The target is ferrous iron transport protein A from Eubacteriales: MMPLTVAGVGVASTIKKIGGKEETRKFLENLGFVVGGTVTVVSEIGGNMIVNVKDSRVAIGKDMANKIMV

The starting binder is a nanobody, numbered sequentially along the chain, as is the target: AVQLQASGGGFVQPGGSLRLSCAASGFTSSLSAMGWFRQAPGKEREFVSYIHSGLGATYYADSVKGRFTISRDNSKNTVYLQMNSLRAEDTATYYCAKQDYIQPPTDPSNYPYWGQGTQVTVSS

All structures and binding outcomes described here are predicted by computation rather than measured.

## Round 1: L55V+Q103G

L55V+Q103G scores about level with the starting design, which remains the running best. In CDR2, Leu55 rests against the target's Leu31 and Val58; the shorter valine reaches only Leu31, while the binder's Ala57 picks up target Asn30. Position 103, in CDR3, only grazes the target's Phe27 and Met64 as either glutamine or glycine, so there may be little to lose there in this design.

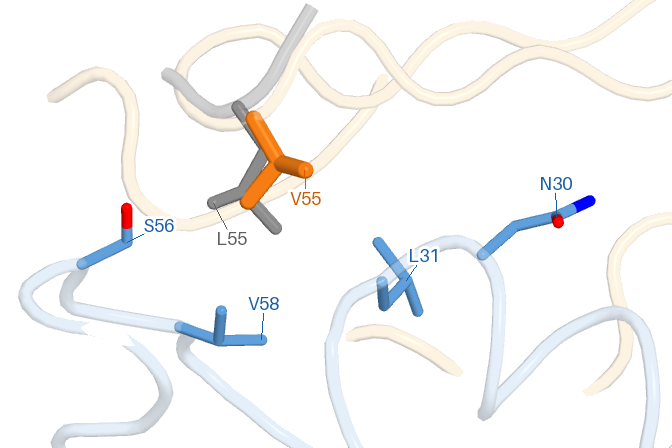
L55V, with the old side chain in gray, the new one in orange, and target Asn30, Leu31, Ser56 and Val58 in blue. Each close-up shows one of several predicted models, with close polar atoms joined by dashes; the text goes by what most predictions agree on, which may be fewer bonds.

## Round 2: I102V

I102V is computed to be roughly neutral and is not kept. Ile102 in CDR3 lies against the target's Phe27, Leu31, Val58 and Ile60, and its backbone hydrogen-bonds to that of target Ala59 and Gly61. Valine gives up Val58 and Ile60 but preserves the rest. Both side chains are hydrophobic and β-branched, well suited to strand pairing, which may explain the tolerance.

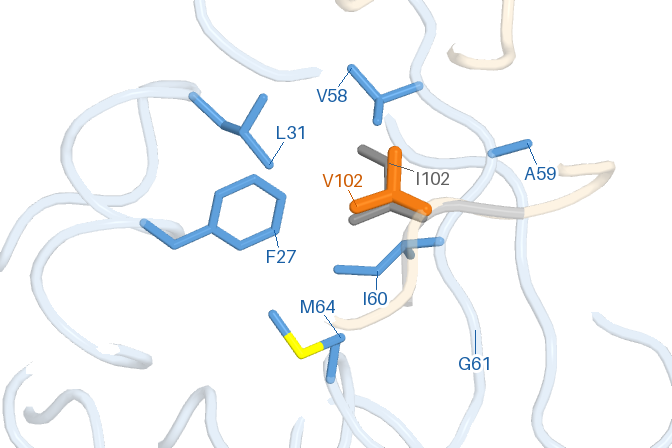
I102V among target Phe27, Leu31, Val58, Ala59, Ile60 and Gly61.

## Round 3: P104L

P104L scores above the starting design and becomes the running best. This CDR3 position changes partners: proline touches the target's Met64, whereas leucine lies against target Glu23, in a helix. The longer side chain may suit the nonpolar stem of the glutamate, although releasing proline's restraint on the backbone could also contribute.

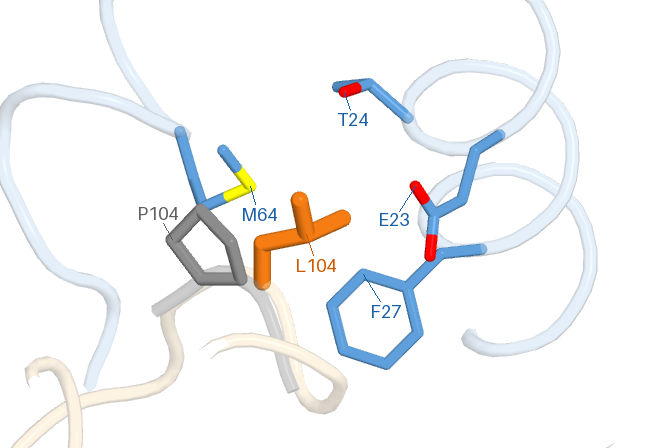
P104L beside target Glu23, Thr24, Phe27 and Met64.

## Round 4: Y101A+L104F

Y101A+L104F is computed to be strongly favorable, and both CDR3 mutations are carried forward. Ala101 retains the tyrosine's contacts with target Asn48, Ala59 and Ile60, losing only Gly61. Phe104 extends from the target's Glu23 to Thr24 and Phe27. Elsewhere, binder Gln103 gains a hydrogen bond to target Asp63, binder Thr106 loses one to Glu23, and the binder's own Leu31 leaves target Ile50.

A broad ring plausibly covers the helix better while alanine suffices beside the strand, but the gain cannot be assigned to either mutation alone.

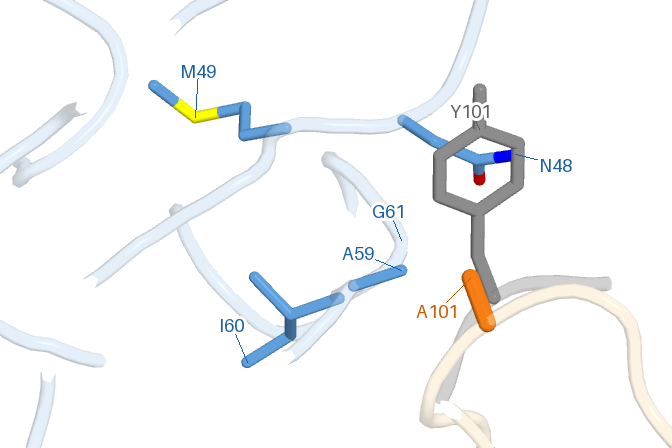
Y101A beside target Asn48, Ala59, Ile60 and Gly61.

## Round 5: Y50L

With Y50L, the design scores far below the running best. Tyr50 in CDR2 leans on the target's Phe27, which leucine hardly reaches. Binder Leu55 and Tyr59 gain contacts with target Ser56 and Phe27, respectively, but CDR3 loosens: Ile102 loses target Val58, Gln103 its bond to Asp63, and Phe104 its contact with Phe27. The tyrosine ring therefore seems to support the neighboring loop as well as touching the target.

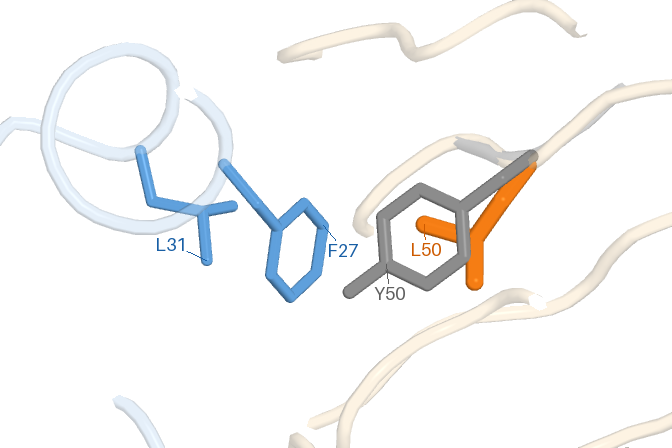
Y50L next to target Phe27 and Leu31.

## Round 6: L55M+P105Q

L55M+P105Q is computed to be highly unfavorable and is dropped. In the running best, Leu55 meets target Leu31 and Val58, and Pro105 in CDR3 sits against target Phe27. The variant cannot be placed reliably on the target, so its contacts are unknown. A more flexible chain at 55, or a polar one replacing the rigid proline, could be responsible.

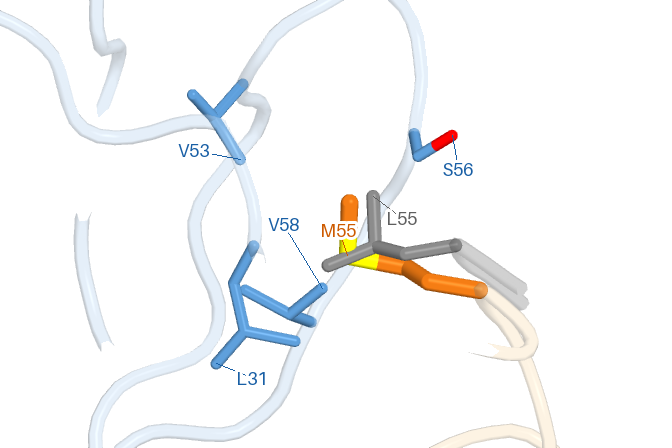
L55M with target Leu31, Val53, Ser56 and Val58.

## Round 7: H52N

H52N scores below the running best, so histidine stays. The ring of His52, in CDR2, lies on the target's Leu31 and Val58, which asparagine merely brushes. A small polar amide probably covers this hydrophobic surface less well than a flat imidazole.

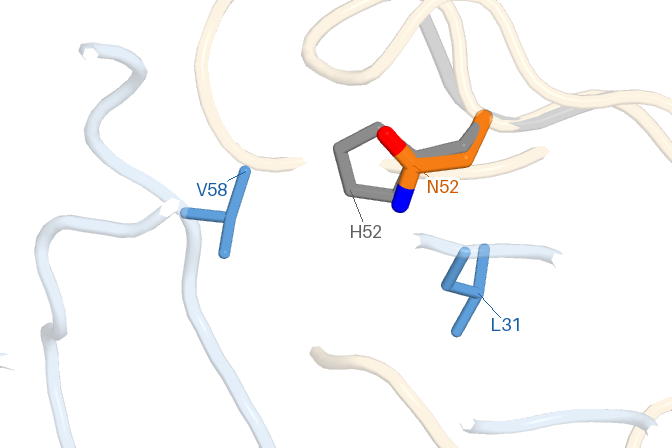
H52N beside target Leu31 and Val58.

## Round 8: I102Y

I102Y is computed to be unfavorable by a wide margin, and isoleucine is retained. Tyrosine keeps the backbone bonds to target Ala59 and Gly61 and still touches Phe27 and Leu31, but trades Val58 and Ile60 for Met64. Binder Gln103 loses its bond to Asp63, although binder Ala57 and Tyr59 gain target Asn30 and Phe27, respectively. Since valine also loses Val58 and Ile60 without evident cost, tyrosine's bulk or hydroxyl is the likelier problem.

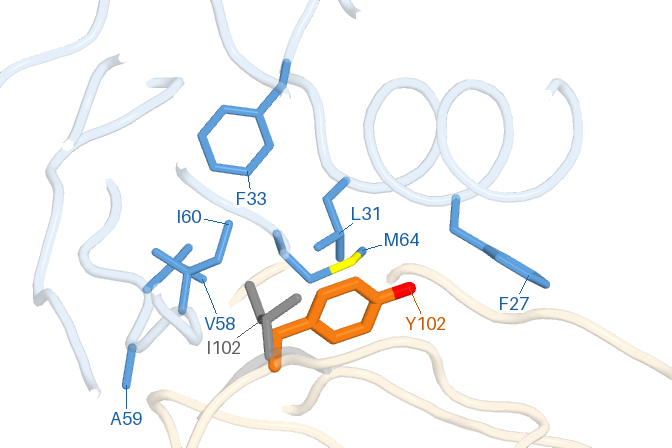
I102Y among target Phe27, Leu31, Phe33, Val58, Ile60 and Met64.

## Round 9: S32Y+G54A

S32Y+G54A scores above the running best and takes its place. In CDR1, Ser32 has no persistent contact with the target, while tyrosine lightly touches the target's Arg57 and Val58. In CDR2, Gly54 only skims target Ser56, whereas Ala54 forms a backbone hydrogen bond with it. Alanine may steady the loop in a shape suited to that bond, but neither mutation is tested separately.

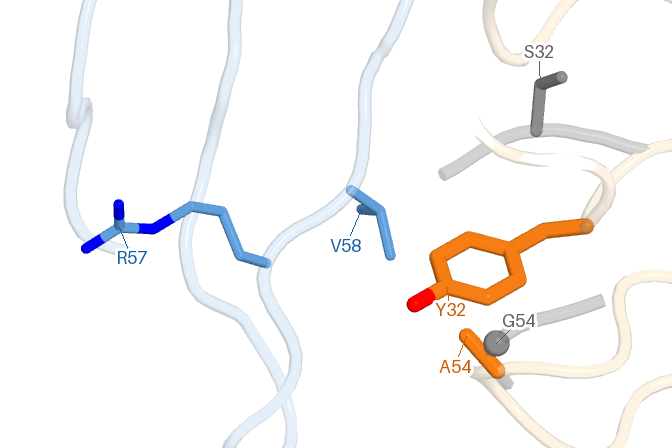
S32Y and G54A near target Arg57 and Val58.

## Round 10: Y59H

Y59H is computed to be unfavorable and is set aside. Tyr59 in CDR2 lies against Phe27 and Asn30 of the target helix, but histidine holds no lasting contact. Binder Leu55 also stops packing against target Lys54, while binder Ile102 gains target Phe33. The smaller, more polar ring appears unable to bridge the gap to the helix.

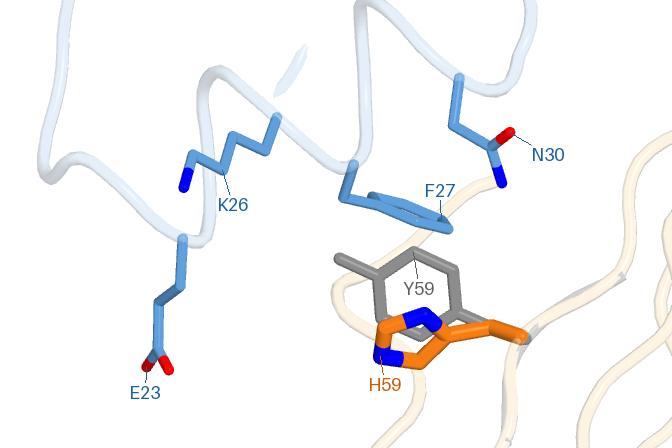
Y59H alongside target Glu23, Lys26, Phe27 and Asn30.

## Round 11: L55D+Y59A

L55D+Y59A scores far below the running best, and neither mutation is kept. Leu55 by now nestles among the target's Leu31, Val53, Lys54 and Val58, with a backbone hydrogen bond to Lys54, while Tyr59 covers target Phe27 and Asn30. No dependable binding arrangement emerges for the variant. Placing a charge in a largely nonpolar site and removing an aromatic ring are both plausible costs.

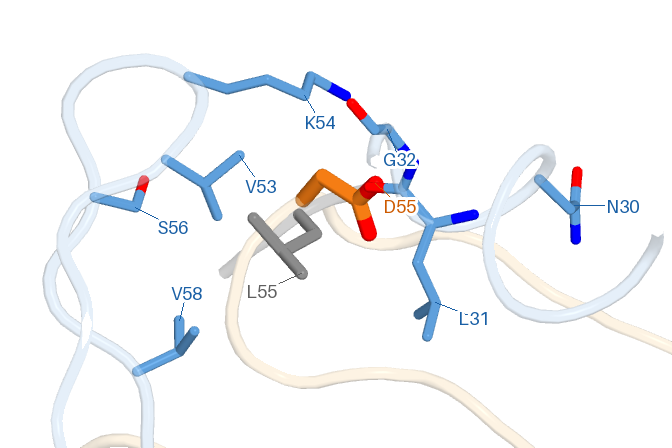
L55D, with the variant laid onto the earlier design's pose, near target Leu31, Val53, Lys54 and Val58.

## Round 12: A101Y+Q103L

The pair A101Y+Q103L is computed to be strongly unfavorable and is discarded. Tyrosine touches the same target residues as alanine, namely Asn48, Ala59 and Ile60. Leu103 rests on target Gly61, but its side chain cannot replace glutamine's hydrogen bond to Asp63. In CDR2, Leu55 loses its packing with target Lys54, and Tyr59 with target Asn30. Extra bulk at 101 and a nonpolar group near the aspartate may each contribute.

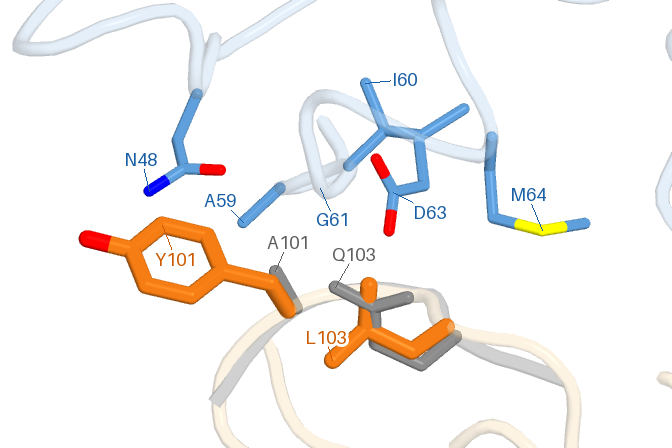
A101Y and Q103L with target Asn48, Ala59, Ile60, Gly61 and Asp63.

## Round 13: I102R

I102R leaves the design scoring far below the running best. Ile102 here is surrounded by the target's Phe27, Leu31 and Ile60, its backbone paired with Ala59 and Gly61. The arginine variant has no trustworthy modelled position, so the explanation rests on chemistry: a long, charged side chain is probably hard to bury among these hydrophobic residues.

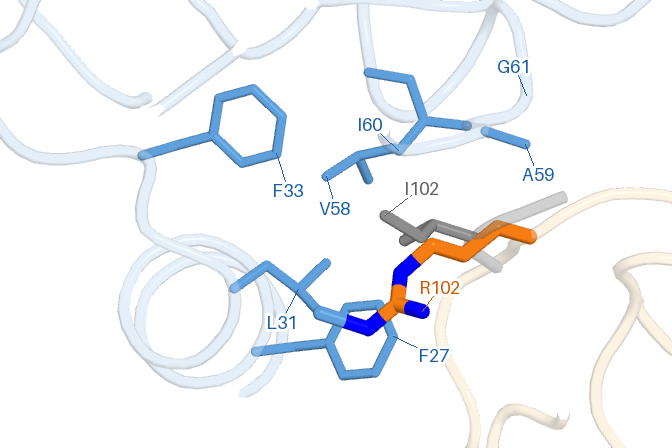
I102R with target Phe27, Leu31, Phe33, Val58 and Ile60.

## Round 14: Y59F+P105E

Y59F+P105E is computed to be very unfavorable, leaving the running best unchanged. Both original residues touch the target's Phe27, and Tyr59 also meets Asn30; the variant's placement is too uncertain to assign new contacts. Phenylalanine removes only a hydroxyl, whereas glutamate adds charge and flexibility. Together with round 6, this casts suspicion on replacing Pro105, although that position is never mutated alone.

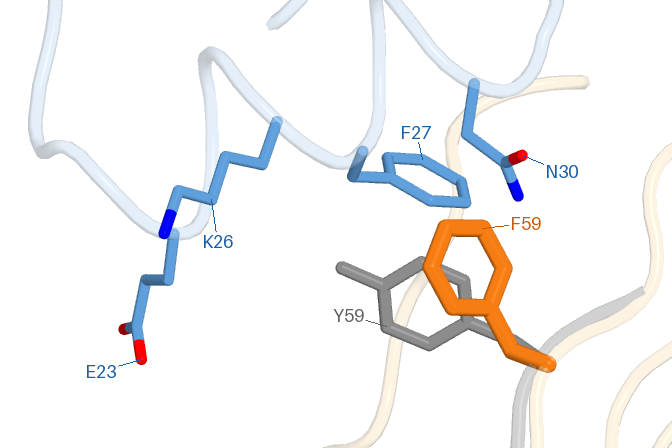
Y59F, with the variant laid onto the earlier design's pose, beside target Glu23, Lys26, Phe27 and Asn30.

## Round 15: L55W+T58Q

The L55W+T58Q variant scores far below the running best and is not retained. Tryptophan keeps target Leu31 and Val58 and adds Ser56, but loses Val53 and Lys54, including the backbone hydrogen bond. Position 58, also in CDR2, keeps its backbone bond to target Asn30, although binder Tyr59 slips off that residue. The contacts suggest that the indole is too large, without excluding a cost from glutamine.

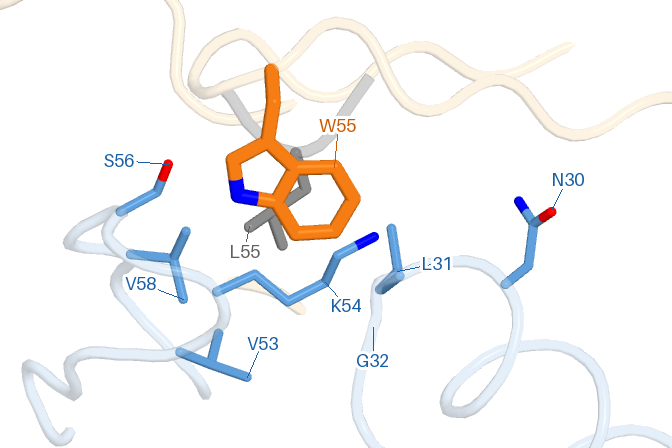
L55W among target Leu31, Val53, Lys54, Ser56 and Val58.

## Round 16: L55V

On its own, L55V is computed to be strongly unfavorable, so leucine stays. Valine reaches only target Leu31, giving up Val53, Val58 and Lys54 along with the backbone bond. Binder Tyr59 also leaves target Phe27 and Asn30, while binder Leu31 gains target Ile50 and Ala57 gains Asn30.

The same mutation is tolerated in round 1, alongside Q103G and in a design where Leu55 is less engaged. Its cost thus appears to depend on the surrounding sequence, with more to lose once leucine is fully seated.

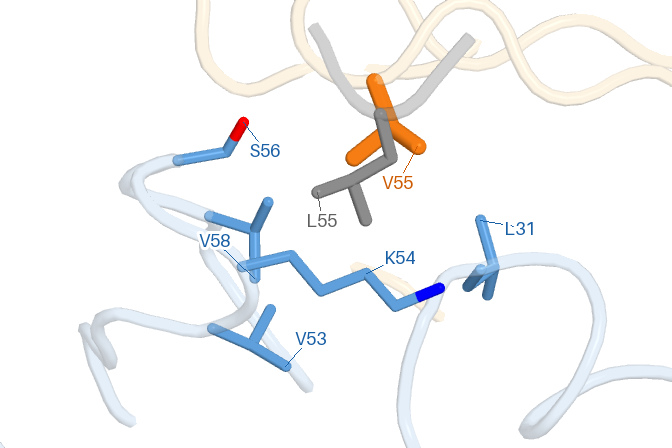
L55V beside target Leu31, Val53, Lys54, Ser56 and Val58.

## The final design and the target's preferences

The best design overall is that of round 9. It carries S32Y+G54A+Y101A+P104F, scores far above the start, and has a confidently predicted interface.

Its sequence is: AVQLQASGGGFVQPGGSLRLSCAASGFTSSLYAMGWFRQAPGKEREFVSYIHSALGATYYADSVKGRFTISRDNSKNTVYLQMNSLRAEDTATYYCAKQDAIQFPTDPSNYPYWGQGTQVTVSS

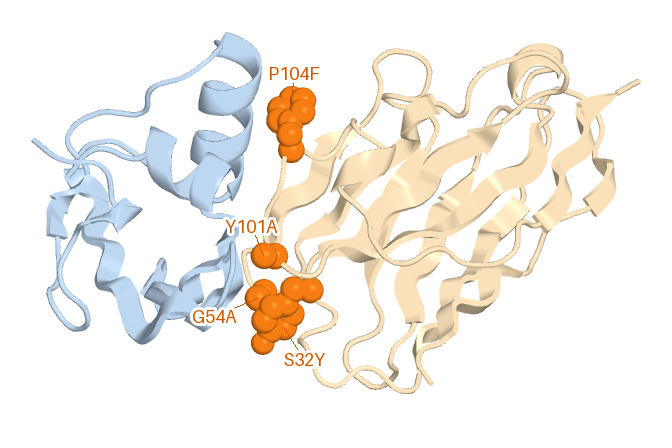
The whole final complex, with the target in pale blue, the binder in pale orange, and side chains that differ from the start as orange spheres.

The predictions favor a binder that uses CDR2 and CDR3 to cover the hydrophobic surface formed by the target's Phe27 and Leu31, on a helix, and Val58 and Ile60, on a strand. In CDR3, position 102 calls for a compact, branched aliphatic residue whose backbone pairs with target Ala59 and Gly61. Around it, the favored combination is a small Ala101, a polar Gln103 bonded to target Asp63, and an aromatic Phe104 and rigid Pro105 against the helix, though much of this evidence comes from paired mutations.

In CDR2, the predictions favor tyrosines at 50 and 59 against target Phe27, a histidine ring at 52, and leucine at 55, long enough to reach target Val53 and Lys54. Binder Ala54 and Thr58 add backbone hydrogen bonds, with Ala54 favored in combination with Tyr32 of CDR1.

The changes to avoid, on these predictions, are charged or bulky aromatic side chains at binder positions 55 and 102, shortening a well-seated Leu55, and exchanging the rings at 50, 52 and 59 for smaller groups. Polar replacements for Pro105 probably belong with them.